Mutating a nanobody against a phage tail assembly protein

The target is a phage tail assembly protein from Pseudomonadota.

Target sequence: MENTTNQADDAAGLTEEEAARVEYTDDAVAVTLLEPLTFKASKLDDERTIERLVLPKKIKGKHLQAMDKAAGEMGKTLALLATLARIPVAAAGELDARDIDVAMKAVTPFLPKLPATGRY

Starting nanobody, numbered sequentially along the chain: QVQLQESGGGLVQAGGSLRLSCAASGNLDIYLAVGWYRQAPGKEREFVAGIRLIILDYADSVKGRFTISRDNAKNTVYLQMNSLKPEDTAVYYCAALDYSNGDLYWGQGTQVTVSS

Predicted structure:
Amino acid sequence: MENTTNQADDAAGLTEEEAARVEYTDDAVAVTLLEPLTFKASKLDDERTIERLVLPKKIKGKHLQAMDKAAGEMGKTLALLATLARIPVAAAGELDARDIDVAMKAVTPFLPKLPATGRY
Amino acid sequence: QVQLQESGGGLVQAGGSLRLSCAASGNLDIYLAVGWYRQAPGKEREFVAGIRLIILDYADSVKGRFTISRDNAKNTVYLQMNSLKPEDTAVYYCAALDYSNGDLYWGQGTQVTVSS
């Protein structure tokens, strides 16, 4: 049993191939991109290329608030990934769709969930 | 404030299928998570399926049989229920989670009865 396949059953949505691109540390989830991402941090900065997204396991209210002004499931997803990975939202918009999917599957265990039981 | 209205419940034989719909009067886009719960007589209301952004979640008891989806143009969430069993008999409730205040909003429920 490999550590990547036994990482807290909450990552069970990843295939073995996808899981091989995901690395969990104490504080973060690192996702190796299928398509490296090239962007400018600001209009005045040089282009940068990253080969990994590094996403914190501790997701704070400010990260969730980043989604408030975005529209739609994908828009909110890109806003969240951008703030977690500390990249511009425009840069998150250039991610390969398969990398977006893996990144979200990898961090979803650390997002709020609908409760297992509802009391009303 | 969103108002949720479920429909599509009814009586169906075991092995059959139903599709539940949850129409929202408000924009569901502003909620991080939307989903379905069910409550059988004498039991607590339990999670069935949910959408969190692009991520779908299912209770173990329904995986492979139920499919949640949403149609943002119609402001509607669906629950396709296949291979129904008598133990799926319950009132099914639609829910939306507002992260800004932590409130969970509920529909009024739709009855699903699965006969053998």
């Amino acid at each position: 049993m490999e550590n990547t396949t036994n990482q807290a059953d909450d990552a069970a949505g990843l295939t073995e191939e996808e899981a091989a691109r995901v690395e969990y540390t104490d504080d973060a989830v690192a996702v190796t991109l299928l398509e490296p991402l090239t962007f400018k941090a600001s209009k005045l900065d040089d282009e940068r290329t990253i080969e990994r997204l590094v996403l914190p396991k501790k997701i704070k209210g400010k990260h969730l608030q980043a989604m408030d002004k975005a529209a739609g499931e994908m828009g909110k997803t890109l806003a969240l990934l951008a703030t977690l990975a500390r990249i511009p939202v425009a840069a998150a918009g250039e991610l390969d769709a398969r990398d977006i999917d893996v990144a979200m599957k990898a961090v979803t265990p650390f997002l709020p969930k609908l409760p297992a039981t509802g009391r009303y | 404030q969103v108002q949720l209205q479920e429909s599509g419940g009814g009586l169906v034989q075991a092995g059959g299928s139903l599709r539940l719909s949850c129409a929202a009067s408000g924009n569901l886009d502003i909620y991080l998570a939307v989903g379905w719960y069910r409550q059988a007589p004498g039991k607590e209301r339990e999670f069935v399926a949910g959408i969190r952004l692009i991520i779908l979640d299912y209770a173990d008891s329904v995986k492979g049989r139920f499919t949640i989806s949403r149609d943002n143009a119609k402001n509607t969430v669906y629950l396709q229920m296949n291979s129904l069993k008598p133990e799926d008999t319950a009132v099914y409730y639609c829910a939306a989670l507002d992260y800004s205040n932590g409130d969970l909003y509920w529909g009024q429920g739709t009855q699903v009865t699965v006969s053998s």

All structures and binding outcomes here are in silico predictions, not measurements.

The first candidate is G35A/L97P. Binder G35 in CDR1 grazes target L114, while L97 in CDR3 grazes K113 and L114. Adding these mutations should make binding weaker, so the starting design remains the current lead. Both new residues rest against target L114, but the binder settles differently, and its R52 loses its hydrogen bonds to target T108. Proline may constrain CDR3 unfavorably, though neither mutation is tested alone.

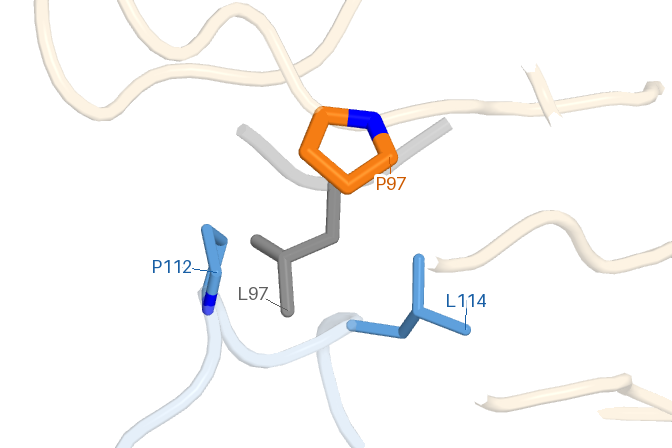
L97P near target P112 and L114, with the old binder overlaid on the new pose, the old side chain gray, the new one orange and target residues blue. Only one of the repeated predictions is pictured each time, with dashes for its possible hydrogen bonds; the discussion ignores those that don't recur across predictions.

Next is L56K/S100R. Neither binder L56 in CDR2 nor S100 in CDR3 keeps consistent contact with the target. For binding, the pair is predicted to be beneficial, and it becomes the current lead. K56 stays clear of the target, while R100 just reaches target D68. Attraction to that acidic residue may help, but so light a contact explains little.

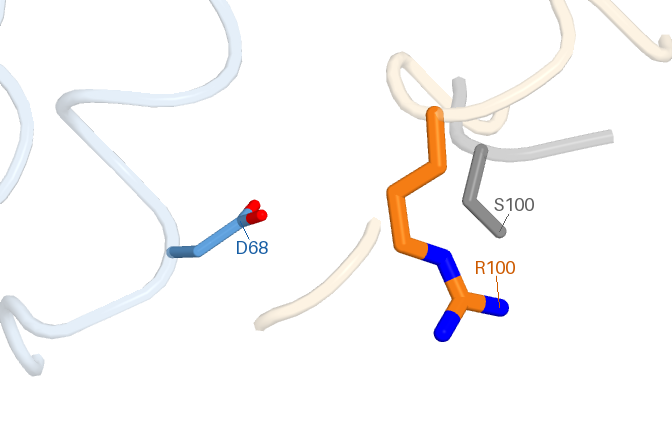
S100R beside target D68.

L53F/Y99L changes two interface residues. Binder L53 in CDR2 lies against target M67 and M104, while Y99 in CDR3 touches L64 and M67 and hydrogen bonds to D68. In simulations of the complex, this variant is predicted to bind less favorably than the current lead and is dropped. F53 additionally reaches target L80 and L111, but L99 gives up the tyrosine's partners for P112. The extra hydrophobic contact may not repay the lost polar anchor.

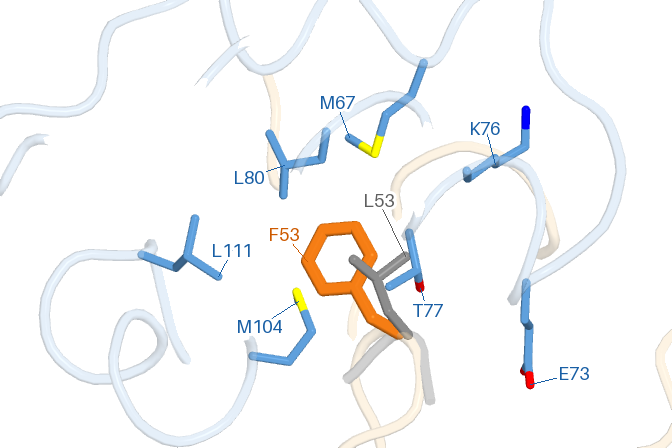
L53F among target M67, E73, K76, T77, L80, M104 and L111.

I55V/L104V shortens two side chains. Binder I55 in CDR2 meets target M104 and K105, and binder L104 in CDR3 meets P115. Carrying both mutations, the binder is improved in predicted binding and becomes the current lead. V55 keeps the same partners, while V104 moves to target L114, which binder L97 now also engages. Smaller side chains may let the target's C-terminal loop sit closer, though the credit belongs to the pair.

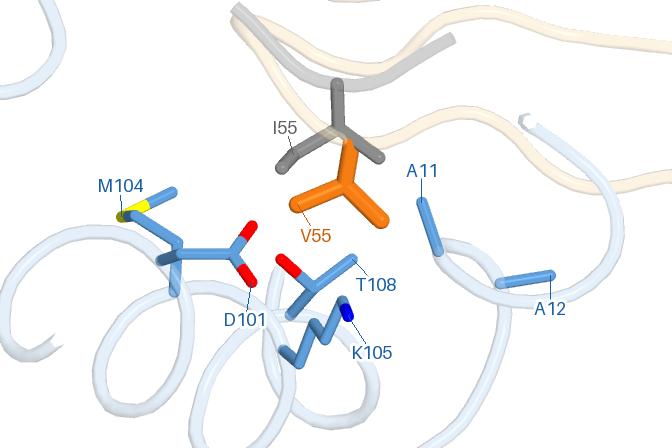
I55V with target A11, A12, D101, M104, K105 and T108.

K56L restores the original leucine at a binder position where lysine has no lasting target contact. With it applied, binding is presumably maintained, and the current lead keeps K56. Leucine finds no partner either. This suggests that the earlier gain from L56K/S100R owes more to R100.

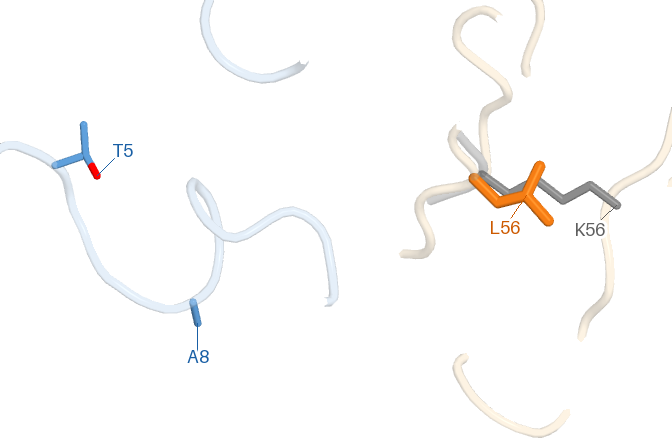
K56L with target T5 and A8.

A33V enlarges a CDR1 residue that touches target L114. Adding it to the binder should make binding weaker, so alanine stays. V33 still touches L114, but binder D29 loses target A71, and R52 loses its hydrogen bond to the backbone of target L111. The branched side chain probably crowds this spot and nudges neighboring contacts apart.

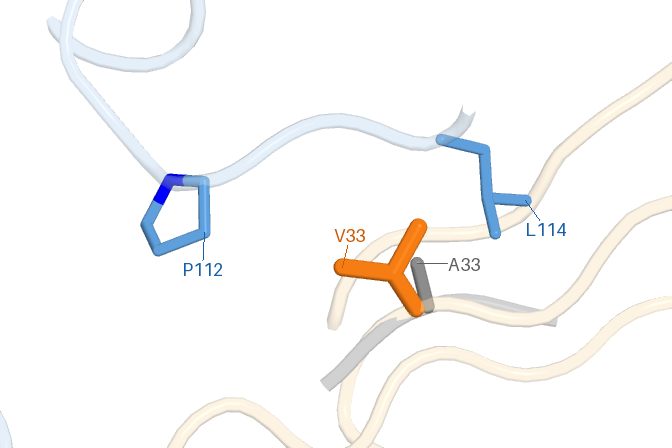
A33V beside target P112 and L114.

The next candidate is D29F/L97Y. Binder D29 in CDR1 touches target A71 and hydrogen bonds to the G72 backbone, while L97 lies along target P112, K113 and L114. For binding, the pair is computed to be detrimental and is set aside. F29 has no stable partner, and Y97 loses K113. Phenylalanine cannot reproduce the aspartate's side-chain hydrogen bonding, and tyrosine may fit the target loop less well, so either could be responsible.

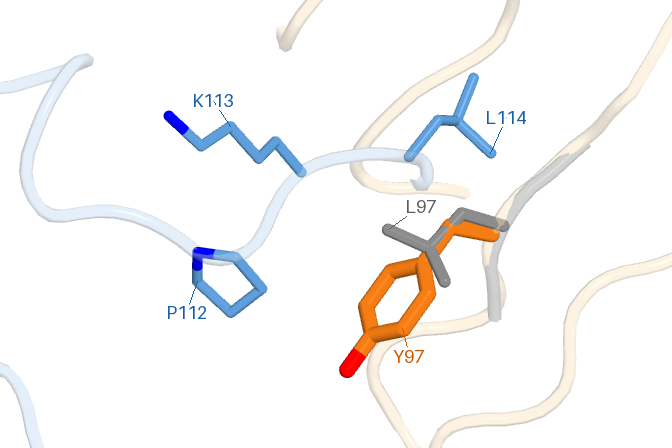
L97Y against target P112, K113 and L114.

R52M/L97F changes L97 again, together with R52 in CDR2, which touches target T108 and K113 and hydrogen bonds to the backbones of T108 and L111. In simulations, the variant is predicted to bind less favorably than the current lead and is not kept. M52 touches target T108 and L111 without hydrogen bonding, and F97, like Y97, loses K113. An aromatic ring at 97 is a plausible common cause, but the effect of M52 cannot be separated.

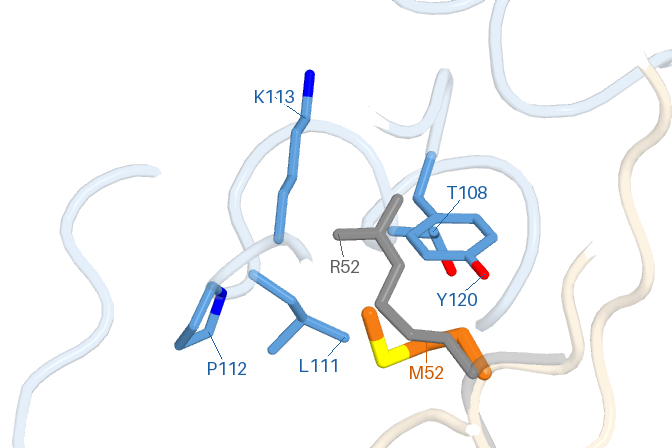
R52M with target T108, L111, P112, K113 and Y120.

L53H/I54Y alters neighbors in CDR2. Binder L53 contacts target M67 and M104, and I54 nestles among E73, M74, T77 and M104. Carrying these mutations, the binder is severely impaired in predicted binding, and the current lead stands. H53 retains only M104, Y54 turns toward target D101 and K105, and the whole binder repositions, pulling D29 from target A71 and G72. Larger, more polar rings seem poorly suited to this methionine-rich surface between helices.

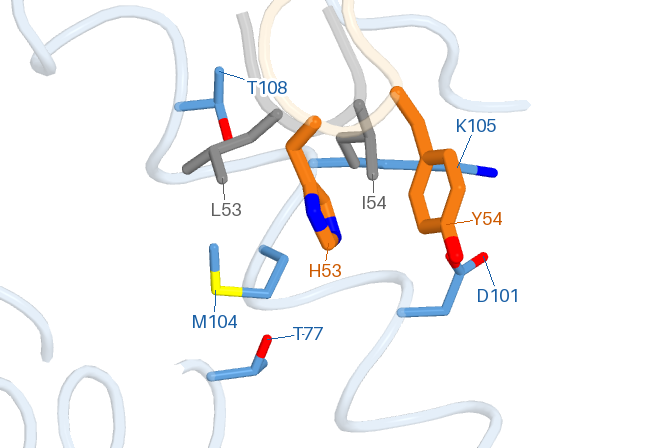
I54Y and L53H with target T77, D101, M104, K105 and T108, the old binder overlaid on the new pose.

I54F/K56P replaces the same isoleucine, along with the non-contacting K56. With both applied, binding is presumably reduced, so neither is carried forward. F54 keeps target T77 and M104 and reaches D101, but leaves E73 and M74, while P56 remains unengaged. Even a nonpolar ring may be the wrong shape here, although proline could also be distorting CDR2.

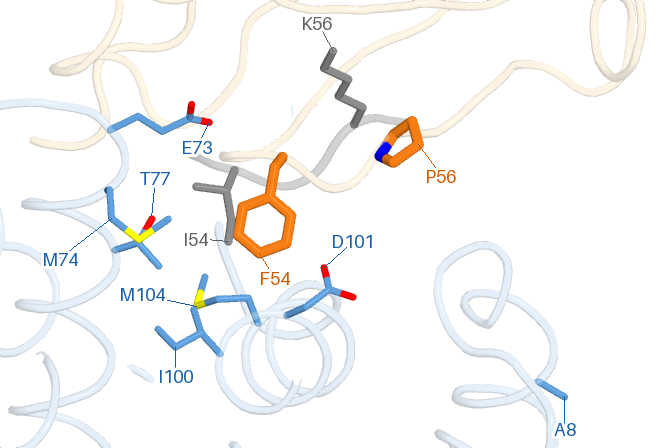
I54F and K56P with target A8, E73, M74, T77, I100, D101 and M104.

G102L adds a side chain to a CDR3 position with no regular target contact. Adding it should make binding tighter, and this candidate becomes the current lead. L102 leans on target P112. Elsewhere, binder D29 gains target K76, A95 gains L114, and Y99 adds a hydrogen bond to the D68 backbone. Leucine probably covers available hydrophobic surface on the proline, and replacing glycine may also steady CDR3.

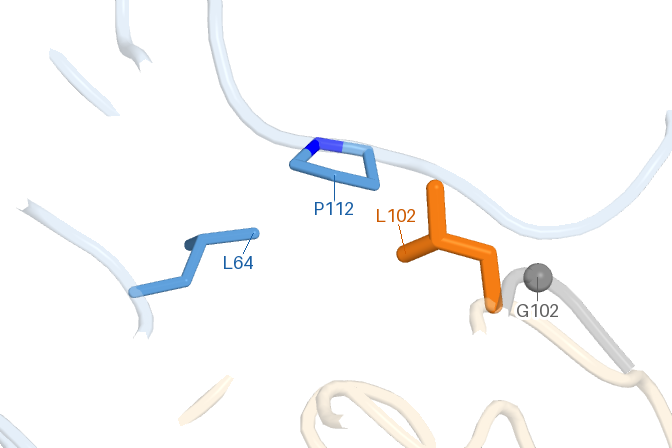
G102L near target L64 and P112.

A33L/V104I enlarges binder A33, which touches target L114, and V104, which touches L114 and P115. For binding, the pair is expected to be detrimental and is discarded. Both positions keep their partners, but binder W106 trades target P115 for Y120, and R52 loses its bond to the target L111 backbone. Together with A33V, this suggests little spare room around target L114.

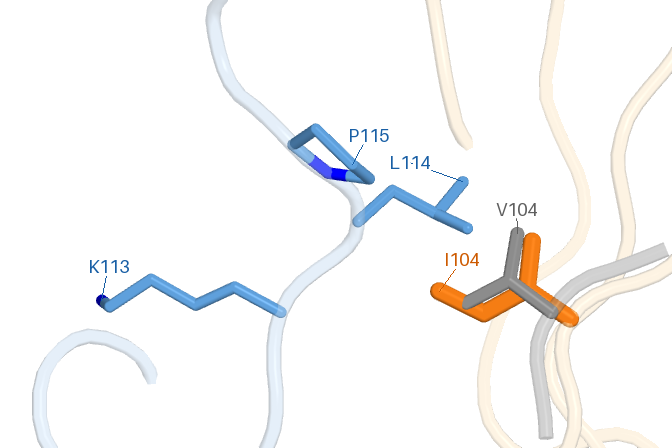
V104I beside target K113, L114 and P115.

In L32K/L102I, the old residues are binder L32 in CDR1, which rests on target L111 and P112, and L102, which shares P112. In simulations, this variant is computed to bind much less favorably than the current lead and is dropped. I102 keeps P112, but K32 disengages, and binder D29 loses target G72 and K76. The likelier culprit is the lysine, whose charge is a poor match for this nonpolar patch.

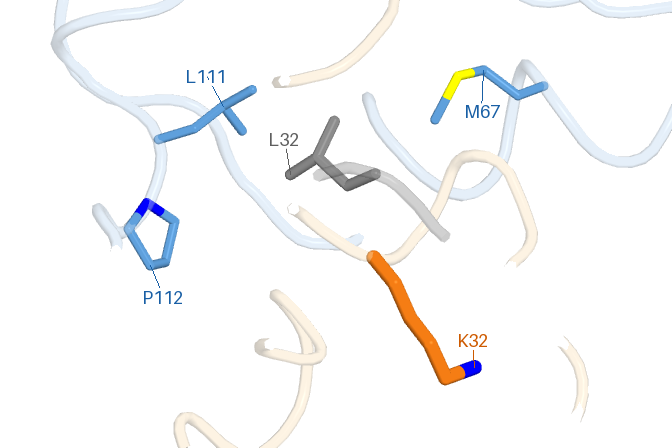
L32K with target M67, L111 and P112.

L32F changes only the leucine that meets target L111 and P112. Carrying it, the binder is heavily impaired in modelled binding, so the current lead is unchanged. F32 holds neither partner, the binder adopts a different orientation, and framework Y37 loses target L114. Hydrophobicity alone is apparently insufficient, and the ring may be too bulky for the space.

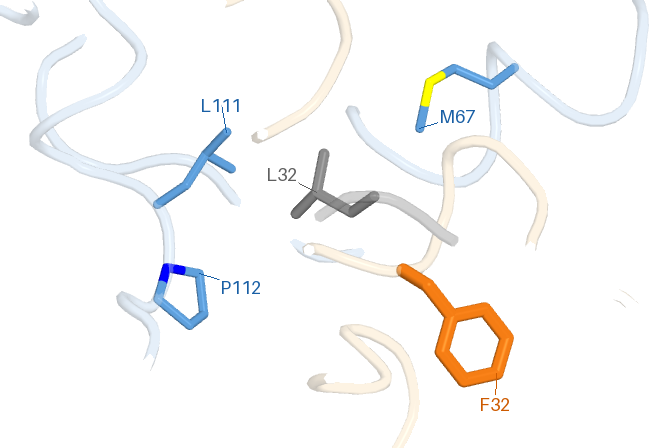
L32F with target M67, L111 and P112.

L32S puts a small polar residue in place of that same leucine. With it applied, binding is presumably reduced, and L32 stays. S32 also loses target L111 and P112, and binder Y99 loses its bond to the target D68 backbone, although D29 gains a salt bridge with target K76. The predicted penalty is milder than for phenylalanine, perhaps because a gap is less disruptive than crowding. Every replacement tried forfeits the leucine's contacts.

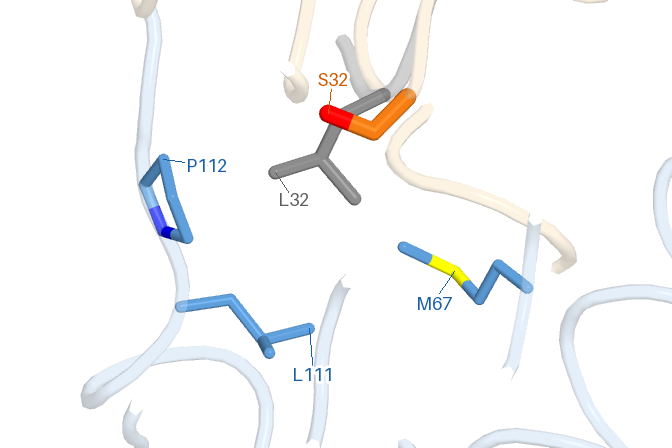
L32S with target M67, L111 and P112.

L53F/Y99F revisits binder L53, still against target M67 and M104, and Y99, which now touches target L64, M67 and K76 and hydrogen bonds to M67, D68 and K76. Adding this pair should make binding far weaker, so it is not kept. F53 spreads onto target T77, L80 and L111, while F99 abandons the tyrosine's partners for P112, as L99 did. That points to the tyrosine hydroxyl as an anchor, but both candidates include L53F, which could be contributing.

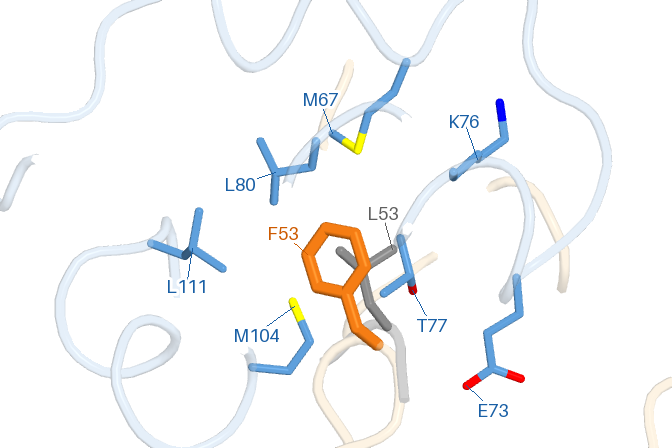
L53F among target M67, E73, K76, T77, L80, M104 and L111.

R52V shortens the binder arginine that touches target T108 and K113 and hydrogen bonds to the backbones of T108, L111 and P112. For binding, it is predicted to be beneficial and becomes the current lead. V52 touches only T108, while binder D29 gains a salt bridge with target K76 and N72 a hydrogen bond to target E73. The arginine's hydrogen bonds are evidently dispensable in the model. They may not have offset the cost of confining a long, charged side chain near target K113.

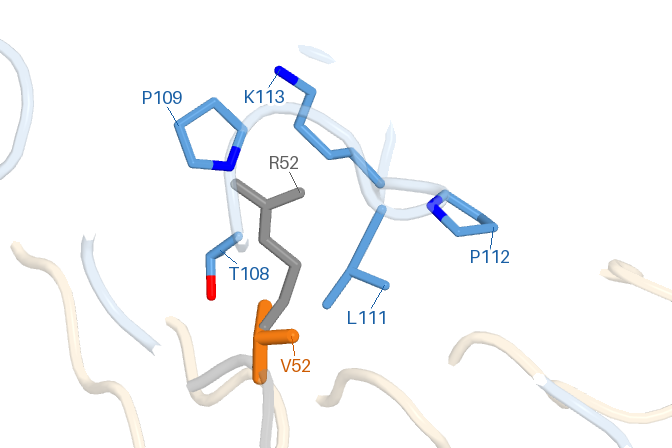
R52V with target T108, P109, L111, P112 and K113.

This candidate is the best overall, carrying R52V/I55V/L56K/S100R/G102L/L104V. Its predicted binding is far better than that of the starting design, and its interface is modelled with confidence.

Final sequence: QVQLQESGGGLVQAGGSLRLSCAASGNLDIYLAVGWYRQAPGKEREFVAGIVLIVKDYADSVKGRFTISRDNAKNTVYLQMNSLKPEDTAVYYCAALDYRNLDVYWGQGTQVTVSS

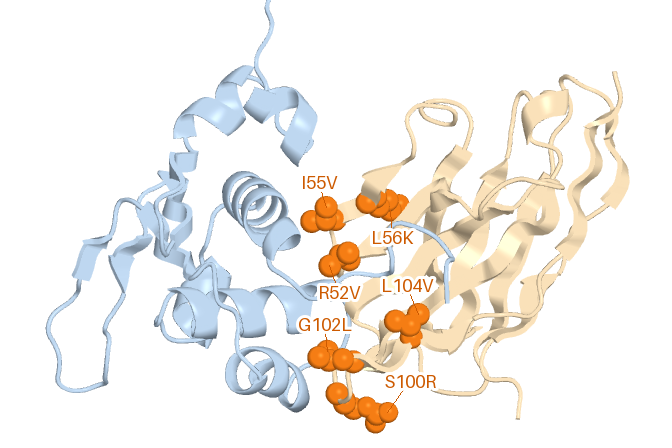
The final complex, with the target pale blue, the binder pale orange and side chains that differ from the start as orange spheres.

The predictions favor modestly sized aliphatic side chains across two target surfaces. Along the C-terminal loop, from target L111 to P115, these are binder L32, L97 and L102, with small A33 and V104 beside target L114. The binder framework holds the rest of that loop, with Y37 and R45 hydrogen bonding to the backbones of target P115 and G118, W106 lying against both, and E44 pairing with target R119. On the helices, binder V52, L53, I54 and V55 cover target M67, M74, T77, M104 and T108.

Around these patches, the predictions favor specific polar partners: binder Y99 for target D68 and K76, D29 for target G72 and K76, and R70 and N72 for target E73. Binder R100 may help near target D68, while position 56 accepts leucine or lysine. They disfavor replacing binder L32 or enlarging A33 and, on the evidence of paired mutations only, placing rings at 53, 54 or 97 or removing the polar groups of D29 and Y99. Fit appears to matter more to this target than added bulk or extra hydrogen bonds.